The site on the gammaproteobacterial nicotinamide-nucleotide amidohydrolase PncC poses a problem of mixed chemistry. Its helices set leucine, isoleucine and alanine among charged and polar side chains, with a strand and loops alongside, so a binder must cover nonpolar surface without leaving polar groups cut off from both water and partners. The binder here is a 121-residue nanobody. Every structure and every effect on binding described below comes from computation, not experiment.

Target: MSFKQEMTLTAGSVSQLLLRKNWQLVTAESCTGGLIGAVCTDLSGSSAWFFGGVISYANEAKERGLGVNPDTLKTYGAVSEQTVEQMCAGALRLGGDVAIAVSGVAGPSGGTQDKPVGCVYIGWQVKGKSPQVQRFQFAGNREAIREATVLAALDGLIERLTADEK

Starting nanobody: EVQLLESGGGLVQPGGSLRLSCAASGFTFRYFAMSWVRQAPGKGPEWVSGIGGEDGRTYYADSVKGRFTISRDNSKNTLYLQMNSLRAEDTAVYYCARGFPVIIGVGSDYRGQGTLVTVSS

The predicted pose of the binder on its target:
């Protein structure tokens, strides 16, 4: 059960950071299907730092649930920097102080040459600030890609929230 | 940029002990969970142990529980692994890793070069 232990370690670090800031995390999940929220809420006491989130798997769920512009989805696709930026903004309208958004190709099908299986965009946005987005290329099967996405999202949150404390 | 440098590996007889060190730089060490991962010849990576950032909670794979001890010194940006009662099956390259040690896609940027531990008569 090394994945569960790794998730507990990473989520634990996030929880301590957010509790110290008195902040809550909101999520917008696509390819992870709610796994980020599940990992966060597996920790007791998570209601103090985890606000909630939207699982926006279909394009219409991104539009209706997070306010993603249909033209953005048509022009750039669901797996794109532009879509993930809007997913972050949509999540923050729900609540919380910082958002994570993820959208990617978990496979085994659905990849293109430009965005192959394992291509995942992850976004982070602090309320009132500009979003930051990073593109990842994860290897492995569907489960491995989804798991890597959760860990990269949580690690990236810590990095971005602590960069100024060096 | 994230840099992790392992040291302390070597050749040891069964039942012996080694202490591994990992010097970390390029990130705010105290906030990140850290792990040790090992890879035996011809095998995939195996997570060995992990330690929380500020809370210091420790976790161990069943194969090493009771024999290995993970620790960290946040003032020195250093991660440690004390390995006691070593067995031949502990022979592997040991890697220090930030956060998520066996998940591919972020591995080489968040993992050191490794230090070889050989347990042999």
């Amino acid at each position: 059960m090394s994945f569960k232990q790794e998730m507990t370690l990473t989520a634990g670090s996030v929880s301590q950071l957010l509790l110290r800031k008195n902040w809550q995390l909101v999520t917008a999940e696509s390819c992870t299907g709610g796994l980020i929220g599940a990992v966060c809420t597996d920790l007791s006491g998570s209601s103090a730092w985890f606000f909630g989130g939207v699982i926006s798997y279909a394009n219409e769920a991104k539009e209706r649930g997070l306010g993603v512009n249909p033209d953005t989805l048509k022009t750039y696709g669901a797996v794109s920097e532009q879509t993930v930026e809007q997913m972050c903004a949509g999540a923050l309208r729900l609540g919380g102080d910082v958002a994570i958004a993820v959208s990617g190709v978990a496979g085994p099908s659905g990849g293109t040459q430009d965005k192959p299986v394992g291509c995942v965009y992850i976004g982070w946005q602090v309320k009132g600030k500009s979003p930051q987005v990073q593109r990842f290329q994860f290897a492995g099967n569907r489960e491995a890609i989804r798991e890597a996405t959760v860990l990269a999202a949580l690690d990236g949150l810590i990095e971005r929230l602590t960069a100024d404390e060096k | 940029e994230v840099q992790l440098l392992e040291s302390g590996g070597g050749l040891v007889q069964p039942g012996g002990s080694l202490r591994l060190s990992c010097a970390a730089s390029g990130f705010t060490f105290r906030y990140f969970a850290m792990s040790w991962v090992r890879q035996a010849p011809g095998k995939g990576p195996e997570w060995v142990s992990g330690i929380g950032g500020e809370d210091g909670r420790t976790y161990y794979a069943d194969s090493v529980k009771g024999r290995f001890t993970i620790s960290r010194d946040n003032s020195k940006n250093t991660l440690y692994l004390q390995m006691n009662s070593l067995r031949a099956e502990d022979t592997a390259v040991y890697y220090c890793a930030r956060g998520f040690p066996v998940i591919i896609g972020v591995g080489s940027d968040y993992r050191g070069q490794g230090t070889l531990v050989t347990v042999s008569s």

Numbering is sequential along each chain and follows no antibody scheme. At the start, the nanobody's CDR1 lies against the target's helices and C-terminal tail. In CDR3, R98 forms salt bridges with target D155 and E159, while F100 and I103 rest against target L151.

## Variant 1: I104V

Binder I104, in CDR3, only grazes target F138 and A148. With I104V, the nanobody is likely a better binder than the running best, here the starting design.

Valine settles against target A139, while binder Y31 loses a hydrogen bond to target R20. One carbon smaller, the new side chain may fit more easily beside this loop. I104V is carried forward.

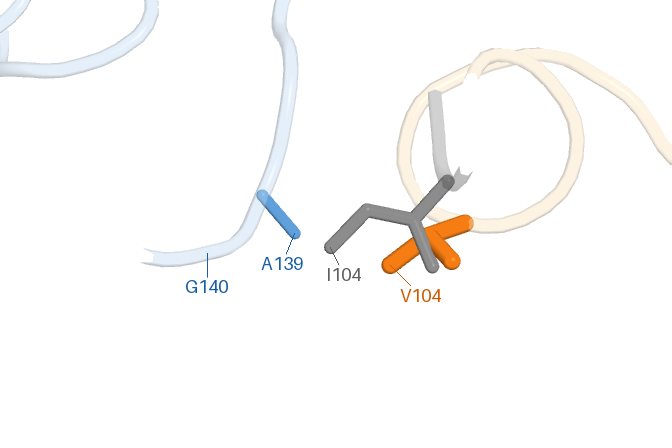
I104V is shown with the old side chain in gray, the new one in orange, and target A139 and G140 in blue. The close-ups each come from a single predicted structure, whose polar contacts are dashed; a bond that most other predictions lack is treated as absent in the text.

## Variant 2: F32K

Binder F32, in CDR1, lies against target D155, I158 and E159. According to the prediction, the F32K variant binds the target far worse than the running best.

No reliable bound arrangement emerges. Although two nearby acids might seem to invite lysine, the patch probably needs a ring to cover I158 and the aliphatic stems of those acids. F32 stays.

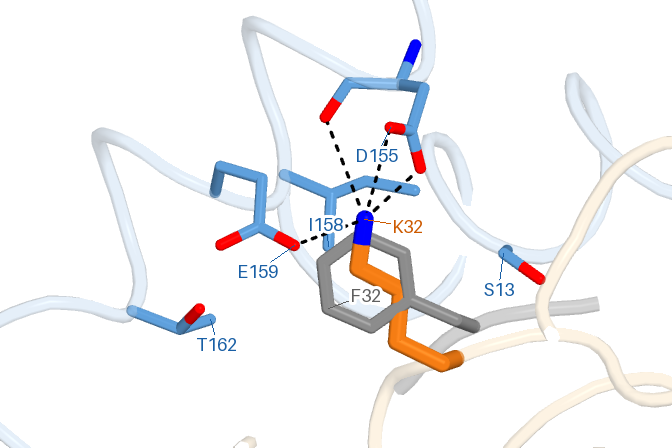
F32K is shown with target S13, D155, I158, E159 and T162.

## Variant 3: R30H

Binder R30, in CDR1, forms a salt bridge with target E165. Carrying R30H, the binder is predicted to interact with the target far more weakly than the running best does.

Histidine merely brushes target R20, and the bridge is gone. Shorter and mostly uncharged at neutral pH, it presumably lacks both the reach and the charge to pair with E165. R30 is retained.

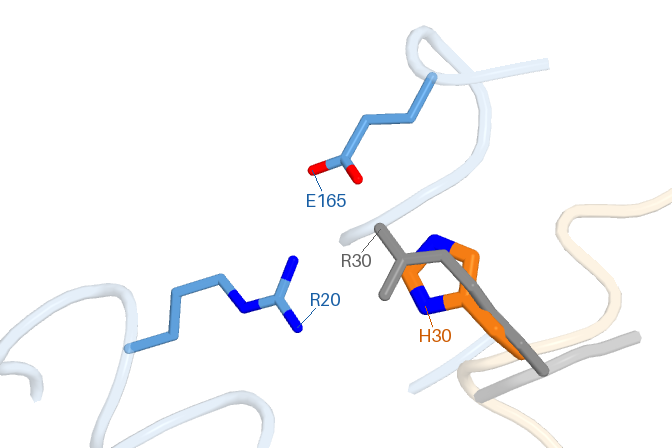
R30H is shown with target R20 and E165.

## Variant 4: G50L

Binder G50, in CDR2, makes marginal contact with target L9. G50L likely makes a far poorer binder than the running best.

The variant cannot be placed on the target with confidence, so any explanation is tentative. Leucine may need more room than the interface leaves here. Glycine stays.

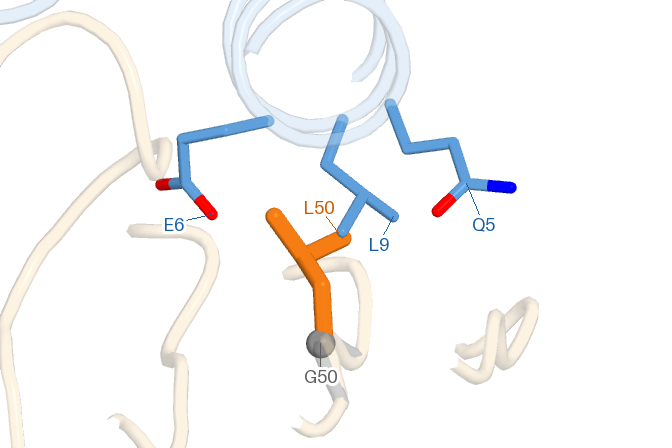
G50L is laid onto the earlier design's pose, with target Q5, E6 and L9.

## Variant 5: V104F

Binder V104 rests against target A139. The V104F variant is predicted to bind worse than the running best.

Phenylalanine finds no lasting contact with the target. Since valine also outperforms isoleucine, this position seems to suit a compact side chain, with extra nonpolar bulk going unused. V104 is kept.

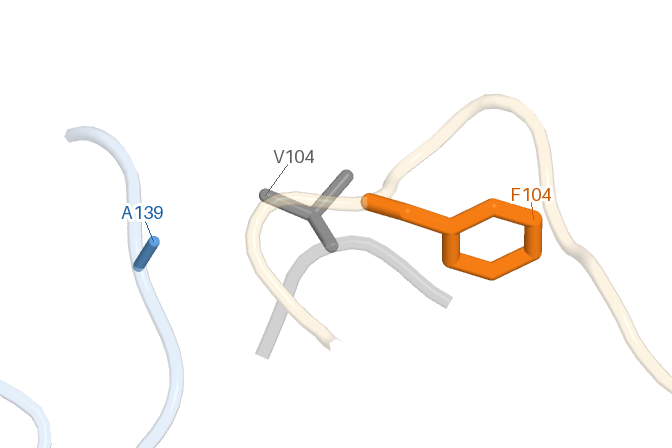
V104F is shown with target A139.

## Variant 6: F32Y

F32Y adds a hydroxyl to the binder ring that covers target D155, I158 and E159. With it, the computed interaction is far weaker than that of the running best.

No dependable binding geometry is found. Aromatic character alone appears insufficient, perhaps because the ring's usual seat cannot accommodate a polar tip. The substitution is dropped.

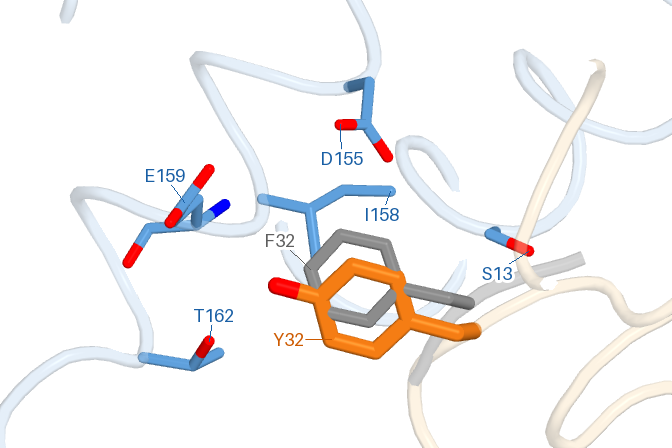
F32Y is shown with target S13, D155, I158, E159 and T162.

## Variant 7: T28A

In the running best, binder T28 of CDR1 lightly touches target T162, E165 and K166. T28A likely gives a better binder than that design.

Alanine sits against E165. Threonine's hydrogen bond to the T162 backbone, present at the start, has already faded, so losing the hydroxyl may cost little and allow a closer approach. T28A joins I104V.

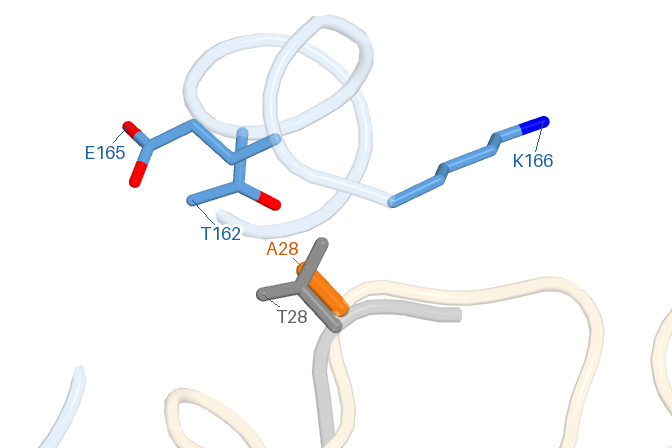
T28A is shown with target T162, E165 and K166.

## Variant 8: G105A

Binder G105, in CDR3, skims target Q137, F138 and A139. According to the prediction, the G105A variant binds worse than the running best.

Alanine keeps only a faint contact with F138. Its methyl group may crowd the loop or restrict a backbone shape open to glycine, though the contacts do not settle the cause. G105 remains.

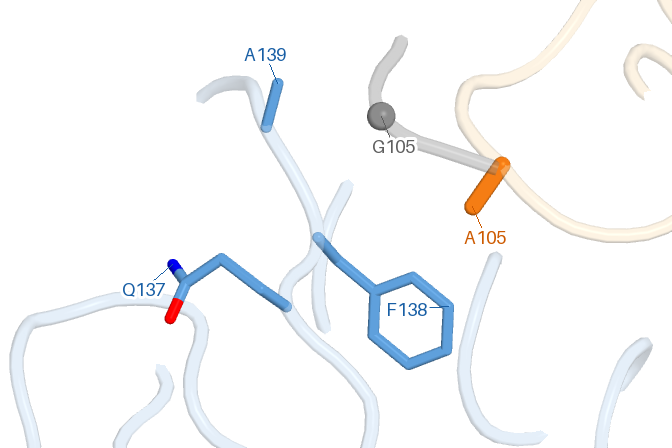
G105A is shown with target Q137, F138 and A139.

## Variant 9: P101I

Binder P101, in CDR3, has no persistent contact with the target. Carrying P101I, the binder is expected to form an interaction that roughly matches that of the running best.

Isoleucine likewise finds no partner. Binder W47 gains contact and a hydrogen bond with target E6, but without evident net benefit. The running best keeps proline.

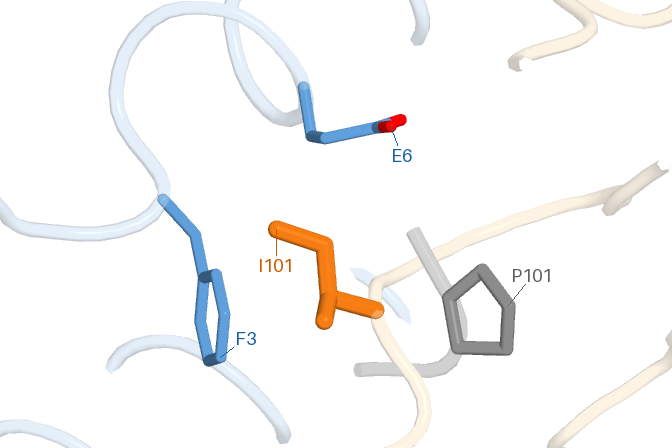
P101I is shown with target F3 and E6.

## Variant 10: G99I

Binder G99, near the start of CDR3, does not consistently reach the target. With G99I, the nanobody is likely a better binder than the running best.

Isoleucine lies against target L151, A152 and D155, plausibly filling space that glycine leaves empty beside this helix. Binder P45 also meets target M1, and the backbones of binder G53 and F100 gain hydrogen bonds to target S13 and E6, respectively. In exchange, binder Y31 loses its backbone hydrogen bond to S13, and binder V106 leaves target F138. The benefit may therefore combine local burial with a wider resettling. G99I is carried forward with T28A+I104V.

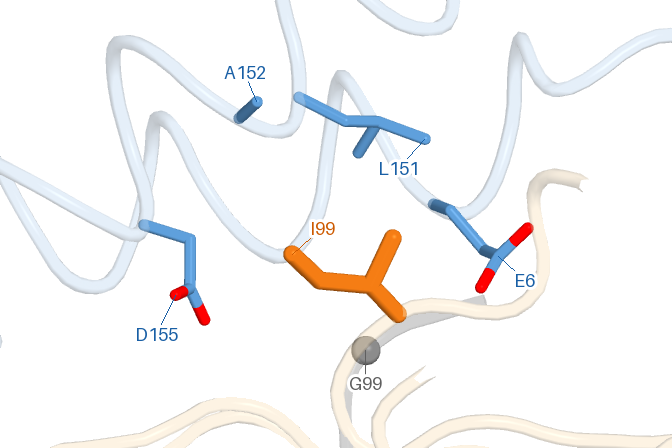
G99I is shown with target E6, L151, A152 and D155.

## Variant 11: R30E

R30E reverses the charge of the binder residue paired with target E165. The variant is predicted to bind worse than the running best.

Glutamate holds no stable contact. Binder W47 and Y59 gain contacts with target E6 and Q5, while binder P45, G53 and P101 lose theirs with target M1, S13 and F3. As with histidine, the missing salt bridge is the likely cause. R30 stays.

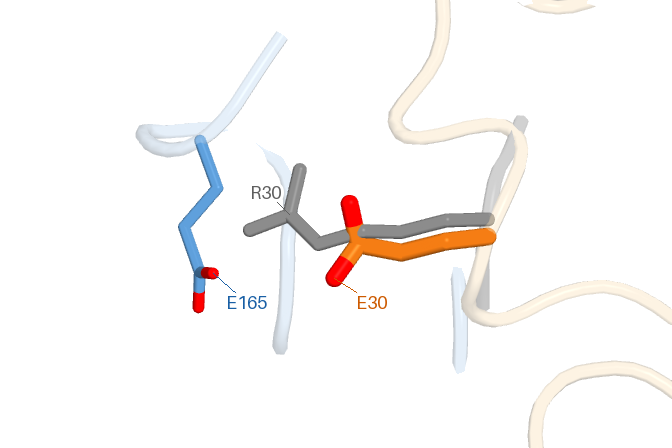
R30E is shown with target E165.

## Variant 12: G53T

Binder G53, in CDR2, hydrogen-bonds through its backbone to target S13. Carrying G53T, the binder forms a modelled interaction weaker than that of the running best.

Threonine instead bonds to target Q16, as does the backbone of binder E54, and binder R57 and Y59 gain contacts. However, the backbone hydrogen bonds from binder A33 to target S13 and from binder F100 to target E6 disappear, along with binder P45's contact with target M1. The new bonds apparently come at the price of a better overall fit. G53 is retained.

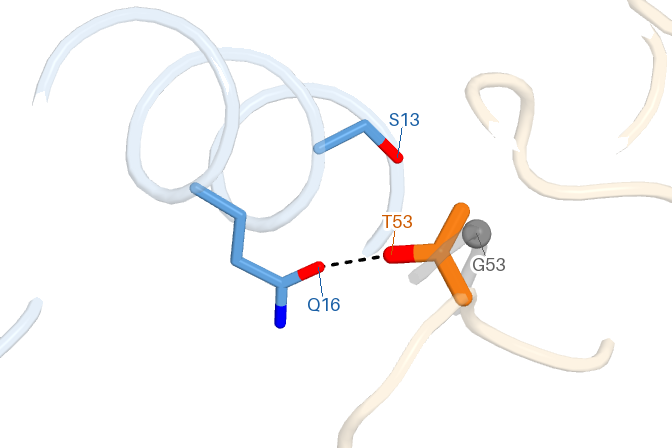
G53T is shown with target S13 and Q16.

## Variant 13: Y59I

Binder Y59, in CDR2, leans on target L9. Y59I likely leaves the binder on par with the running best.

Isoleucine preserves that contact, suggesting that nonpolar surface matters here more than a ring or hydroxyl. Elsewhere, gains by binder W47 and R57 at target E6 and L9 may offset losses by binder A33 at target S13 and binder P101 at target A148 and L151. Tyrosine is kept.

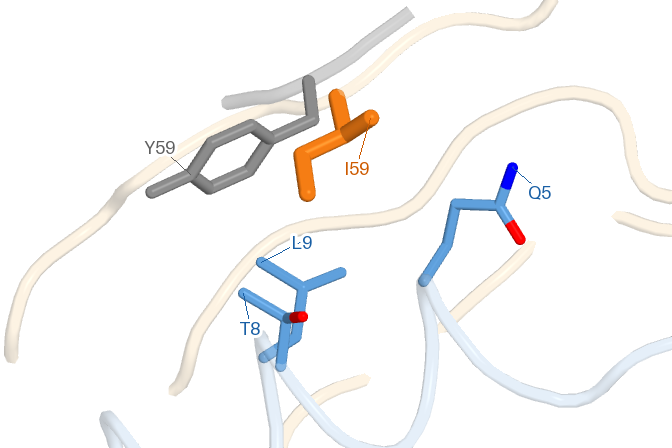
Y59I is shown with target Q5, T8 and L9.

## Variant 14: G50N

G50N places an amide where binder G50 just reaches target L9. According to the prediction, this variant binds worse than the running best.

Asparagine hydrogen-bonds to target Q5 and E6 and presses against L9, which binder R57 also meets. Yet target S13 exchanges its bonds with the backbones of binder A33 and G53 for one with Y31, binder P45 leaves target M1, and binder R30 nears the like charge of target R20. Together with the leucine result, this suggests that a side chain of this size disturbs the wider fit, even when it finds local partners. G50 stays.

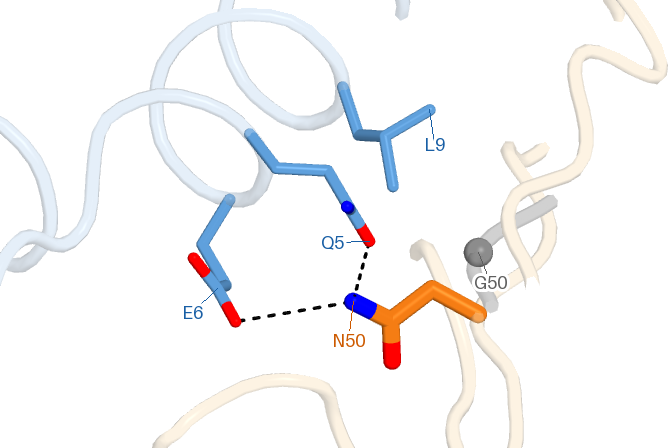
G50N is shown with target Q5, E6 and L9.

## Variant 15: F32Y

F32Y is now made in the T28A+G99I+I104V background, where binder F32 still covers target D155, I158 and E159. The predicted interaction is far weaker than that of the running best.

Tyrosine keeps contact with I158 and hydrogen-bonds to both the side chain and the backbone of E159, but the nanobody shifts on the target. Binder I99, G53 and P45 lose their contacts with target L151, S13 and M1, and binder R30 approaches target R20, while binder Y31 and Y59 pick up contacts. Accommodating the hydroxyl probably costs more across the interface than its bonds return. F32 is retained.

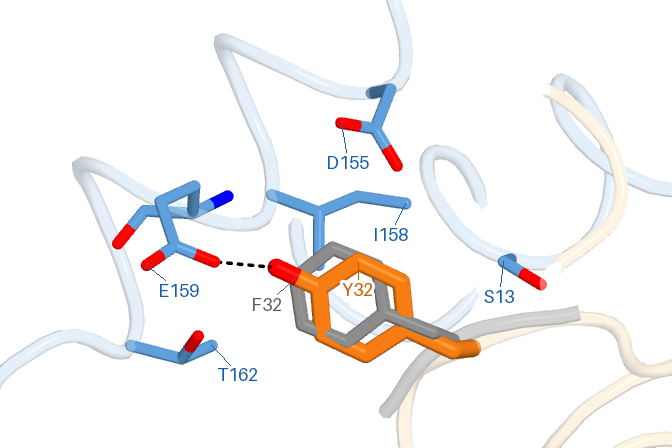
F32Y is shown with target S13, D155, I158, E159 and T162.

## What the predictions favor

The best design overall is T28A+G99I+I104V. It is predicted to bind far better than the starting nanobody, and its interface is modelled with confidence.

Best design: EVQLLESGGGLVQPGGSLRLSCAASGFAFRYFAMSWVRQAPGKGPEWVSGIGGEDGRTYYADSVKGRFTISRDNSKNTLYLQMNSLRAEDTAVYYCARIFPVIVGVGSDYRGQGTLVTVSS

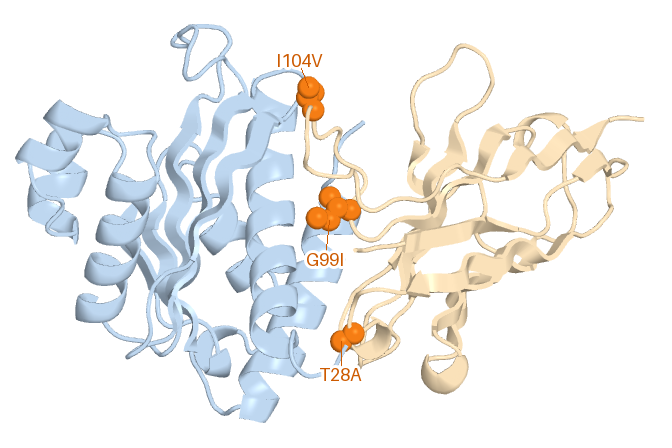
The whole final complex is shown with the target in pale blue, the binder in pale orange, and the side chains of T28A+G99I+I104V as orange spheres.

The predictions favor closely fitted nonpolar side chains on the helix bearing target L151 to E159: phenylalanine at binder position 32 and isoleucine at 99. Charge pairs accompany them. Binder R30 meets target E165, and both replacements tried there are unfavorable. Binder R98 pairs with target D155 and E159, and binder E54 with target R20, though no variant tests either position.

Beside the target's loops, compact side chains are preferred: alanine at binder 28 and valine at 104. In the best design, binder V102 and V104 form backbone-to-backbone hydrogen bonds with target A139 and Q137. Binder position 59 accepts tyrosine or isoleucine against target L9. Position 101 also tolerates isoleucine, but that comparison precedes G99I, after which the proline engages the target.

The predictions argue against a charged or hydroxyl-bearing residue at binder 32, loss of the positive charge at 30, bulk at 104, and the side chains tried in place of glycine at 50, 53 and 105. Added volume appears useful where it fills a vacancy against nonpolar surface, whereas new hydrogen bonds do not pay when they displace contacts already in place.